Engineer: The target is the bacterial ribonuclease VapC: MILLDTCALVFDALAPERLSAEALRAIEEGEENGSLACCDISLWEIAMLVAKGRLDPGTDALSFLKLVLASRVIRPLPITPEIAEISANDALFAHHDPADRIIAATALHHGGPLVTCDQALQTVKGLKIIW

The starting antibody Fv is: VH: QVQLQQSGPRLVRPSQTLSLTCAISGDSVTNPRSVWSWIRQSPSRGLEWLGRTLYFNKWLNDYAVSVKSRITVNPDTSRNQFTLQLNSVTPEDTALYYCARRRASVDPRGFDYWGQGTLVTVSS VL: QSALTQPASVSGSPGQSITISCTGTSSNIGNNKAITWYQQHPDKAPKVLLYYVSKRASGVSSRFSGSKSGNTASLTISGLQAEDQADYHCSSYLGNGSVVFGGGTKLTVL

Predicted structure:
């Protein structure tokens, strides 16, 4: 399983030139293997960015989100009790915002790498980063 | 380098259909990062967004509530153009009509390329 | 659907600074909405001047600056020049696929 964070989802859909070569390869391999996923909180983050007018997908948020998920066959993963507990661990996430904690905890729980451009997540113990 | 060239009649009778065409050079009507829009301008209403079409895995259209029952925006991939059809026009539809491009982007940038404008008069 | 209010006209002398306001509600200006400003000379289409509140489009002079406070966005033109005489429009992307414009402001350079 390869997990995409919010920025990876947005860049793949709207600005693929901002993906690193390594991130693009991981996305393409994950699509080929049916192993692409995201955390369901990334859907909320994108919807909030669109509603606030900070992201312009060219259409409404619902249409955009449906097409993003369908175009690469991306499975949204739920926040589970186990993931919530991991995300609350200050030893892992002392200075990370709630969405970053939940996304990273989802990647840790499922044991898969996280595709992200966020350098701050490189300090999270046990988290495999692709960028 | 992107250019939008408009064409269409400048006089339309009430109750008829206003039809305008926007030909695109330097970009493609199917470019998934390009949102193809119609905007009109009148002294009483200023600039007014009417609607758009966008190709993102399929054609996605949206229209302003004020004209939604009367408007269609149609792409033509073979001619690299898109059209406006506005049915059942009245004198209140008299305006300077523009086609314009907006980019789907991570940083909203507004309408970066505009056609030359077509003044359409609706009168008997 | 438009709720963006601009003054109908503003005037200034060469070399002065002027500010054009664009006022709306929390739903169209507030809550970190991205605002675009257009300049429109007579008989020409609008062109983007500023986007995302304060970012200048390519080739736009640093004399043009933008800001937003609460439900009001502002365009400031410093060192006013004769060629700045034009109509100025604000707009907001509403996040539902639609765009709203202000009524426009005519700037006269005396």
């Amino acid at each position: 399983m390869i997990l995409l964070d919010t920025c990876a989802l947005v860049f793949d859909a709207l600005a693929p030139e901002r993906l690193s070569a390594e991130a693009l390869r991981a996305i393409e391999e994950g699509e080929e293997n049916g192993s692409l996923a995201c955390c369901d909180i990334s859907l909320w983050e994108i919807a909030m960015l669109v509603a606030k007018g900070r992201l312009d997908p060219g259409t409404d948020a619902l249409s955009f989100l449906k097409l993003v998920l369908a175009s690469r066959v991306i499975r949204p993963l739920p926040i589970t009790p186990e993931i919530a507990e991991i995300s609350a661990n200050d030893a892992l996430f002392a200075h990370h915002d709630p969405a970053d904690r939940i996304i990273a905890a989802t990647a840790l729980h499922h044991g898969g790498p996280l595709v992200t451009c966020d350098q701050a997540l490189q300090t999270v113990k046990g988290l495999k980063i692709i960028w | 380098q992107v250019q939008l060239q408009q064409s269409g009649p400048r006089l339309v009778r009430p109750s008829q259909t206003l039809s305008l065409t926007c030909a695109i050079s330097g970009d493609s009507v199917t470019n998934p990062r390009s949102v193809w829009s119609w905007i009109r301008q009148s002294p009483s209403r200023g600039l007014e967004w009417l609607g758009r079409t966008l190709y993102f895995n399929k054609w996605l259209n949206d229209y302003a509530v004020s004209v939604k029952s009367r408007i269609t925006v149609n792409p033509d991939t073979s001619r690299n153009q898109f059209t406006l059809q506005l049915n059942s026009v009245t004198p209140e539809d008299t305006a300077l009509y523009y086609c314009a491009r907006r980019r789907a982007s991570v940083d909203p940038r507004g309408f970066d390329y505009w056609g030359q404008g077509t003044l359409v008069t609706v009168s008997s | 659907q438009s709720a963006l209010t601009q003054p109908a006209s503003v005037s200034g002398s060469p070399g002065q600074s002027i500010t054009i306001s664009c006022t709306g509600t929390s739903s169209n200006i507030g809550n970190n909405k991205a605002i675009t400003w257009y300049q429109q000379h007579p008989d020409k289409a609008p062109k983007v001047l500023l986007y995302y509140v304060s970012k200048r489009a390519s080739g736009v002079s640093s004399r043009f600056s933008g800001s937003k406070s609460g439900n009001t966005a502002s365009l400031t033109i410093s060192g006013l020049q004769a060629e700045d005489q034009a109509d100025y429009h604000c707009s907001s992307y509403l996040g539902n696929g639609s765009v709203v414009f202000g009524g426009g402001t005519k700037l006269t350079v005396l």

How does it sit?

Analyst: All structures and effects on binding here are computed, not measured. Binder residues carry H: or L: for heavy or light chain, target residues have no prefix, and numbering is sequential along each chain.

The Fv centres on the target loop from G53 to D60. In CDR-H3, H:R102 forms a salt bridge with D56, H:S105 hydrogen-bonds to that residue's backbone, and H:A104 rests on P57. CDR-H2 covers G58 and T59 and reaches helical F64 and L67. H:R33 meets L14 and E17, while L:K33 meets A51 and K52.

Engineer: What does L:Y52F do?

Analyst: It is predicted to be neutral, so the parent, our best design so far, stays. This CDR-L2 tyrosine grazes R54, and phenylalanine lies more fully against it. The hydroxyl seems dispensable.

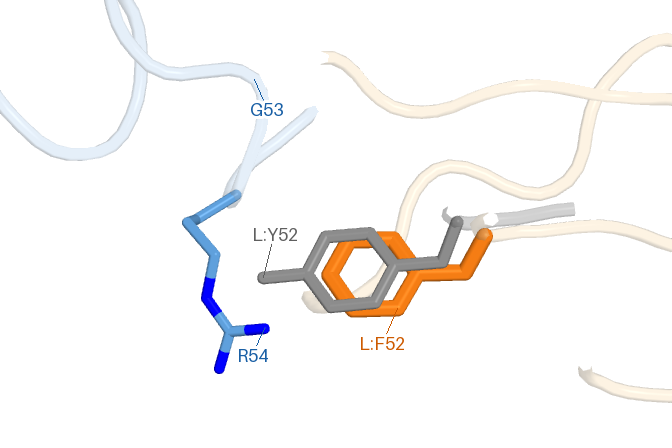
L:Y52F beside G53 and R54, with the old side chain gray, the new one orange and target residues blue. Dashes in these pictures mark polar contacts in a single prediction; the text counts only contacts that most of the models share.

Engineer: And H:N57L?

Analyst: This mutant ranks better and becomes the parent. The CDR-H2 asparagine hardly reaches L67, whereas leucine nestles against L67, A70 and S71. H:F56 also gains V68, though H:R33 loses its hydrogen bond to L14. A nonpolar side chain probably suits this largely hydrophobic helix face.

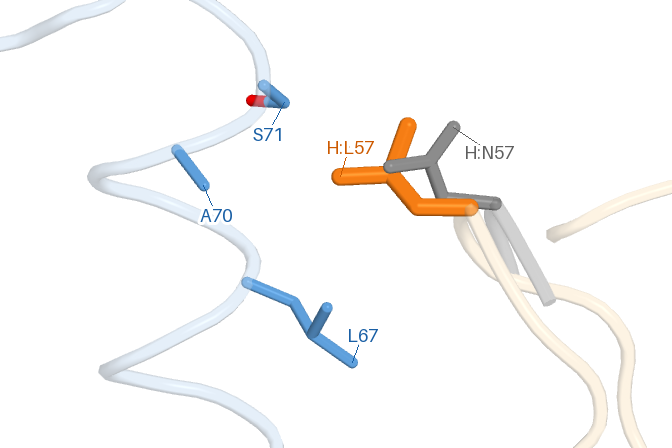
H:N57L with target L67, A70 and S71.

Engineer: What about H:P108R/L:Y93N?

Analyst: The pair is predicted to be severely damaging and is dropped. In the parent, the CDR-H3 proline rests on R54 and D56, and the CDR-L3 tyrosine on G53 and D56. The mutant cannot be placed reliably, so its contacts are unknown, and neither substitution can be blamed alone.

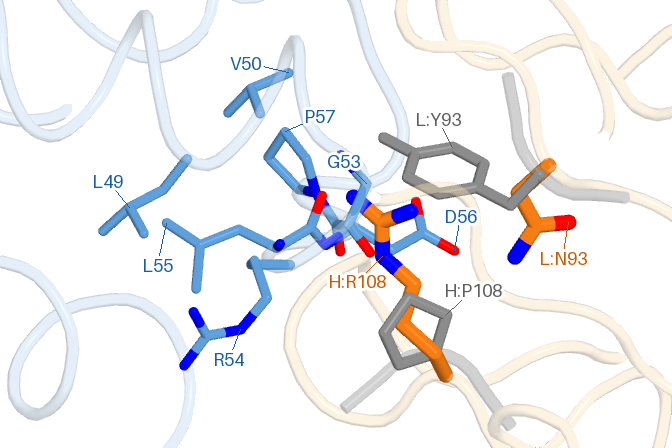
H:P108R/L:Y93N laid onto the parent's pose, near target G53, R54 and D56.

Engineer: How does H:K58Q fare?

Analyst: It is predicted to be beneficial and is carried forward. Lysine only brushes L67, while glutamine settles against it. An uncharged CDR-H2 side chain may sit more comfortably beside that leucine.

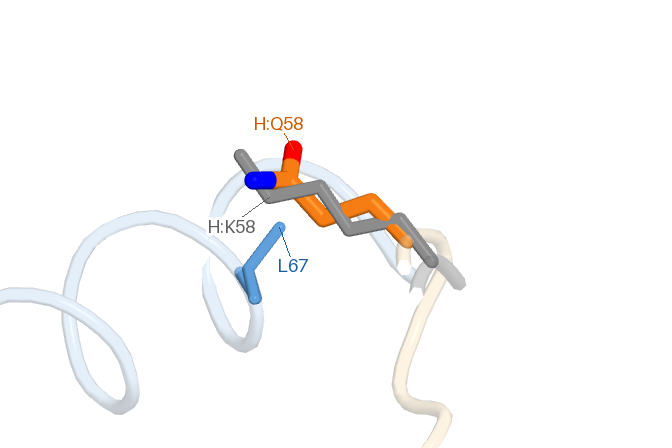
H:K58Q beside target L67.

Engineer: And the charge reversal L:K33D?

Analyst: It is predicted to stabilize the complex and joins the parent. In CDR-L1, lysine's hydrogen bond to the A51 backbone gives way to a backbone bond with K52, plus packing and a salt bridge with R54. L:A34 now bonds to G53 and H:P108 reaches L55, although H:L54 loses T59 and L:Y93 loses G53. Removing a positive charge near K52 and R54 plausibly lets the backbones pair.

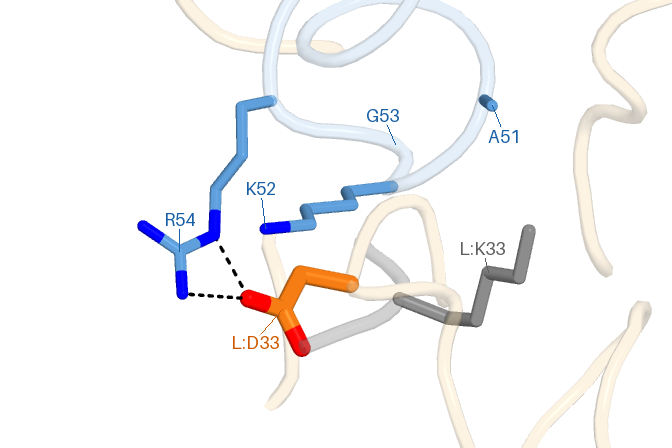
L:K33D with target A51, K52, G53 and R54.

Engineer: What happens with H:R102H?

Analyst: It ranks about level, leaving the parent unchanged. Histidine replaces the D56 salt bridge with a hydrogen bond, which may be enough here. Contacts with L14, T59 and F64 slip, and H:D62 approaches the like-charged D60, without evident net cost.

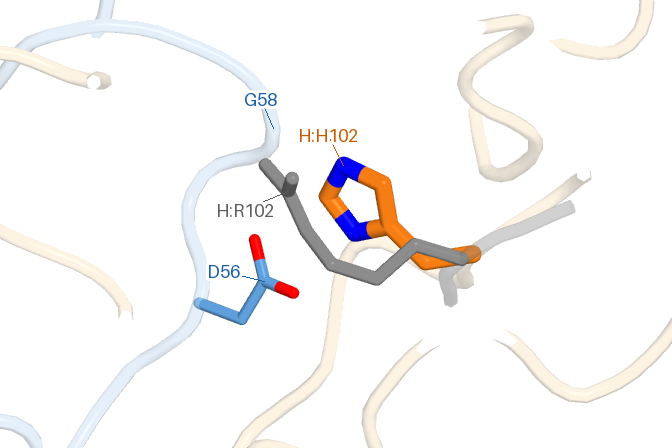
H:R102H near target D56 and G58.

Engineer: And H:S105R/L:N96E?

Analyst: The prediction is neutral, and neither is kept. Arginine preserves serine's bond to D56, which runs between backbones and needs no particular side chain. In CDR-L3, glutamate skims D60 just as asparagine does.

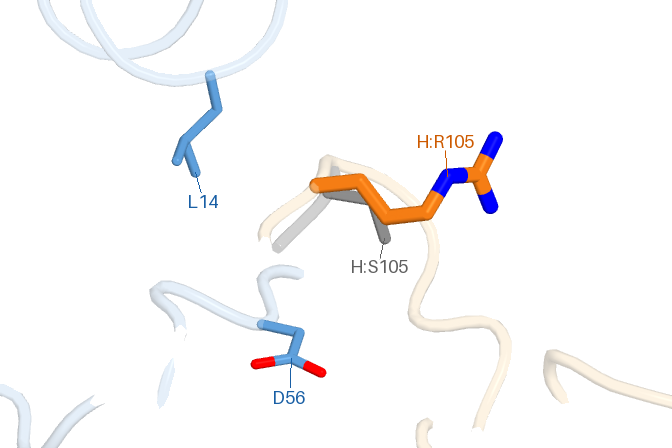
H:S105R with target L14 and D56.

Engineer: What of H:L57M/H:A104Y?

Analyst: That mutant ranks far worse, so the parent stands. Methionine keeps leucine's helix partners. Tyrosine extends beyond alanine's P57 contact to L14 and G58, while H:R33 loses its packing against L14. Crowding by the ring is possible, but the two effects cannot be separated.

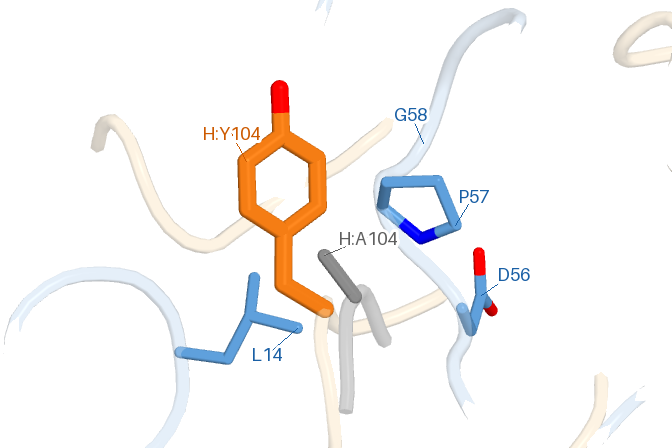
H:A104Y among target L14, D56, P57 and G58.

Engineer: How about H:D107I/L:Y93L?

Analyst: Together they are predicted to be advantageous, and both enter the parent. Neither residue at H:107 touches the target steadily. Leucine at L:93 keeps D56 but gives up tyrosine's P57 contact and hydrogen bond to T59. H:R52 also loses its bond to G58, and H:V106 loses L55. These contacts do not explain the gain or show which substitution supplies it.

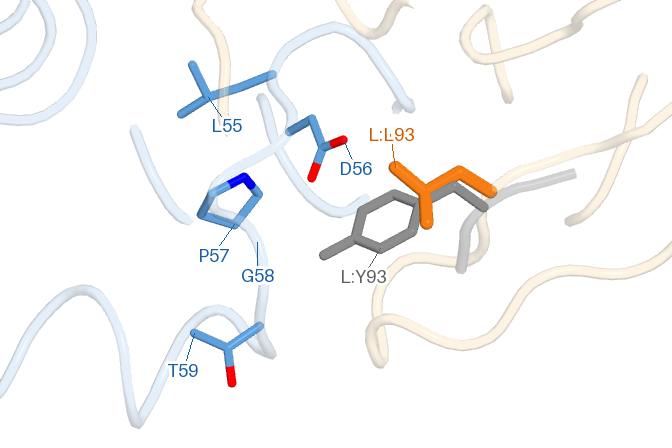
L:Y93L beside the target stretch from L55 to T59.

Engineer: What does L:N32Y do?

Analyst: It is predicted to be tolerated, without benefit, and is left out. Asparagine lightly touches K52 and G53, while tyrosine covers both and A51. More contact at this CDR-L1 position does not improve the ranking.

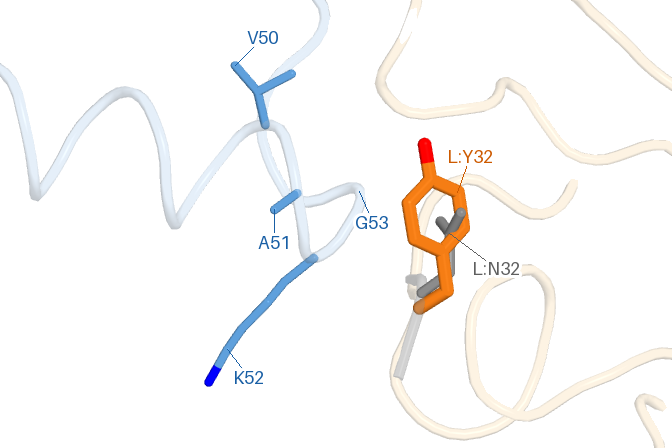
L:N32Y with target V50, A51, K52 and G53.

Engineer: And H:L57Y/H:R102G?

Analyst: This pair is predicted to destabilize the complex and is set aside. Tyrosine holds L67 and S71 but loses A70. Glycine gives up arginine's salt bridge to D56 and hydrogen bond to the G58 backbone. Losing that hold on the loop is a plausible cause, though the tyrosine may contribute.

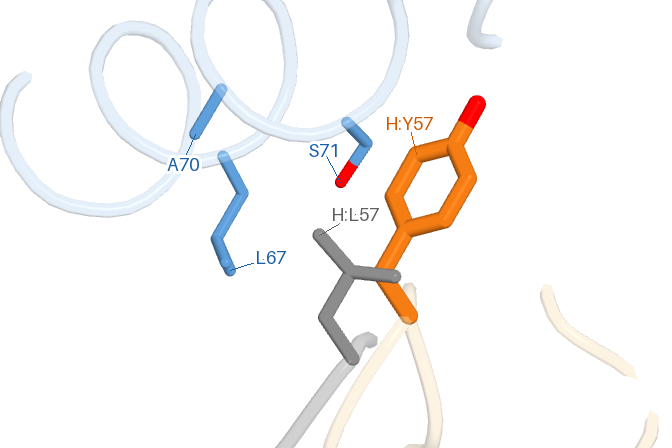
H:L57Y against target L67, A70 and S71.

Engineer: What about H:V106I?

Analyst: The ranking hardly moves, so valine stays. Valine touches F11, and the slightly larger isoleucine adds R18 and L55. Either branched side chain appears to fit this part of CDR-H3.

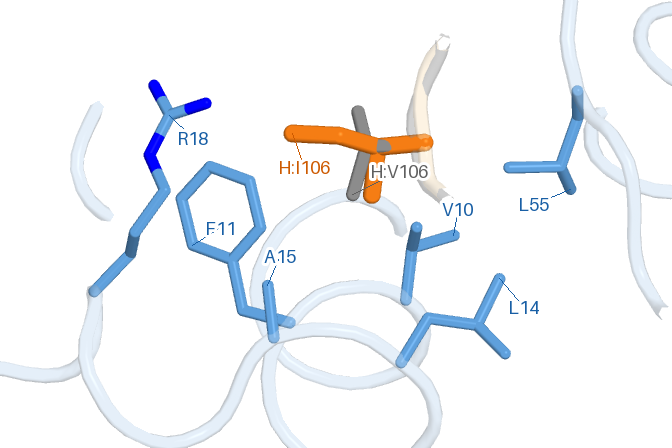
H:V106I near target F11, R18 and L55.

Engineer: And L:V99I?

Analyst: It is predicted to be neutral and is not adopted. Neither side chain at this CDR-L3 position makes lasting contact with VapC.

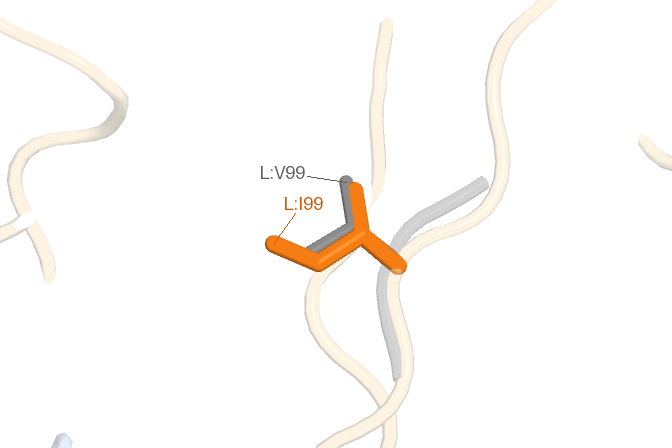
L:V99I, with no target residue close enough to draw.

Engineer: How does H:A104F/L:N96K fare?

Analyst: The combination is predicted to be deleterious, and the parent remains. Phenylalanine adds L14 and G58 to alanine's P57 contact, while H:L54 loses G58. Lysine, like asparagine, scarcely meets D60. Both mutants with a ring at H:104 suffer, suggesting limited room, although neither isolates that substitution.

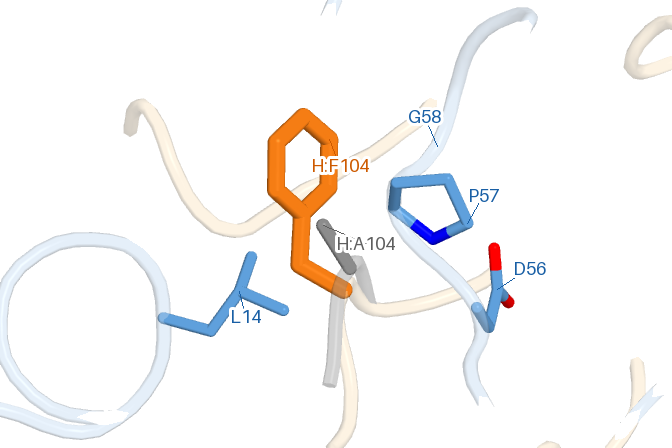
H:A104F among target L14, D56, P57 and G58.

Engineer: What happens with L:D33E?

Analyst: It ranks alongside the parent, which keeps aspartate. Glutamate retains the K52 backbone bond and R54 packing but lacks the salt bridge. That bridge is therefore probably not the main advantage over lysine.

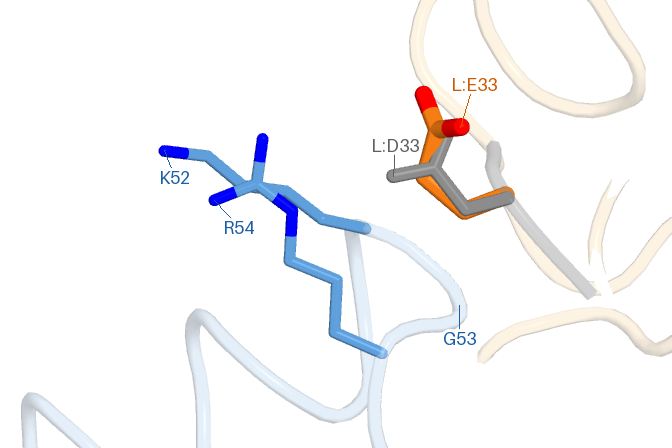
L:D33E with target K52, G53 and R54.

Engineer: And H:F56W?

Analyst: Tryptophan is predicted to be tolerated but no better, so phenylalanine stays. The larger ring keeps F64, L67 and V68 and adds A13 and S71, while H:Q58 loses L67. Gains and losses may cancel.

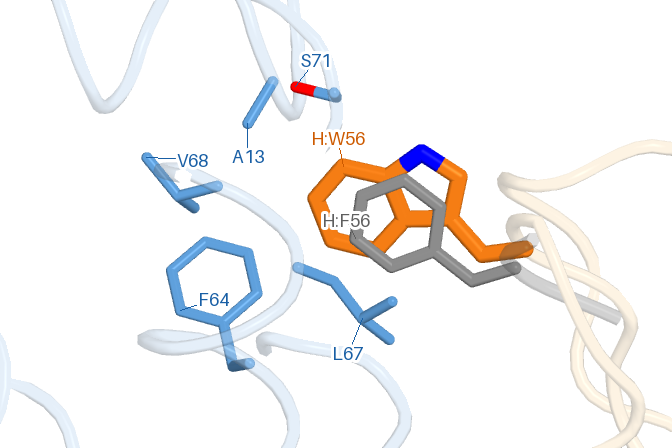
H:F56W with target A13, F64, L67, V68 and S71.

Engineer: What about H:R33T/H:R102Y?

Analyst: It is predicted to be strongly deleterious and is discarded. In CDR-H1, H:R33 bonds to the A13 and L14 backbones and lies against L14 and P16, whereas the shorter threonine only grazes A13 and L14. Tyrosine at H:102 still touches D56 but loses the salt bridge and the G58 bond. Shedding polar contacts at both sites probably matters, in unknown proportions.

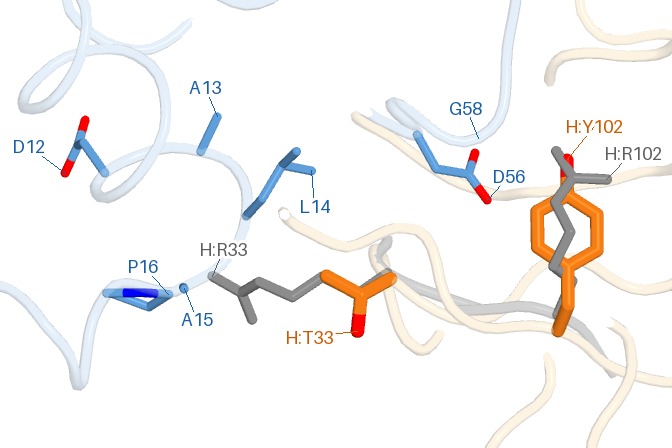
H:R33T/H:R102Y with target A13, L14, P16, D56 and G58.

Engineer: Which design is best overall?

Analyst: The one carrying H:N57L/H:K58Q/H:D107I/L:K33D/L:Y93L. It ranks far better than the start, and its interface is predicted with confidence.

Its sequence is: VH: QVQLQQSGPRLVRPSQTLSLTCAISGDSVTNPRSVWSWIRQSPSRGLEWLGRTLYFLQWLNDYAVSVKSRITVNPDTSRNQFTLQLNSVTPEDTALYYCARRRASVIPRGFDYWGQGTLVTVSS VL: QSALTQPASVSGSPGQSITISCTGTSSNIGNNDAITWYQQHPDKAPKVLLYYVSKRASGVSSRFSGSKSGNTASLTISGLQAEDQADYHCSSLLGNGSVVFGGGTKLTVL

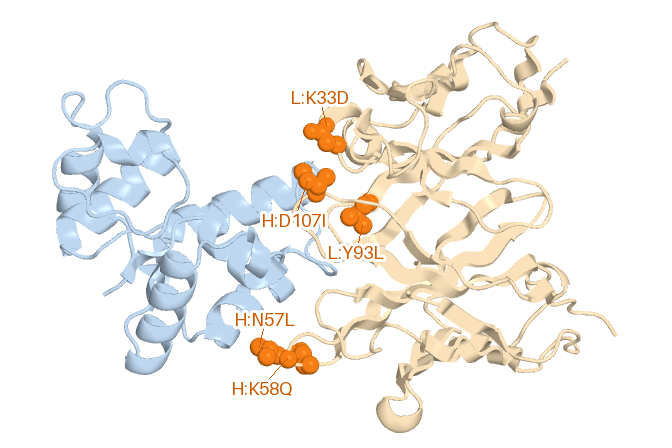
The whole final complex, with the target pale blue, the binder pale orange and side chains that differ from the start as orange spheres.

Engineer: So what does this target want from a binder?

Analyst: On the helix from F64 to S71, the predictions favor an aromatic at H:56, leucine at H:57 and uncharged glutamine at H:58. Beside K52 and R54, they prefer an acidic residue to lysine at L:33, with backbone pairing alongside.

At the central loop, they favor a hydrogen-bond donor to D56 at H:102, either arginine or histidine, supported by the H:105 backbone. Isoleucine at H:107 and leucine at L:93 are favored as a pair.

Paired substitutions suggest, less firmly, keeping H:R33 and H:P108, keeping H:104 small, and avoiding glycine or tyrosine at H:102. Bulk added merely for more contact, as at L:32, H:56 or H:106, brings no predicted gain in binding.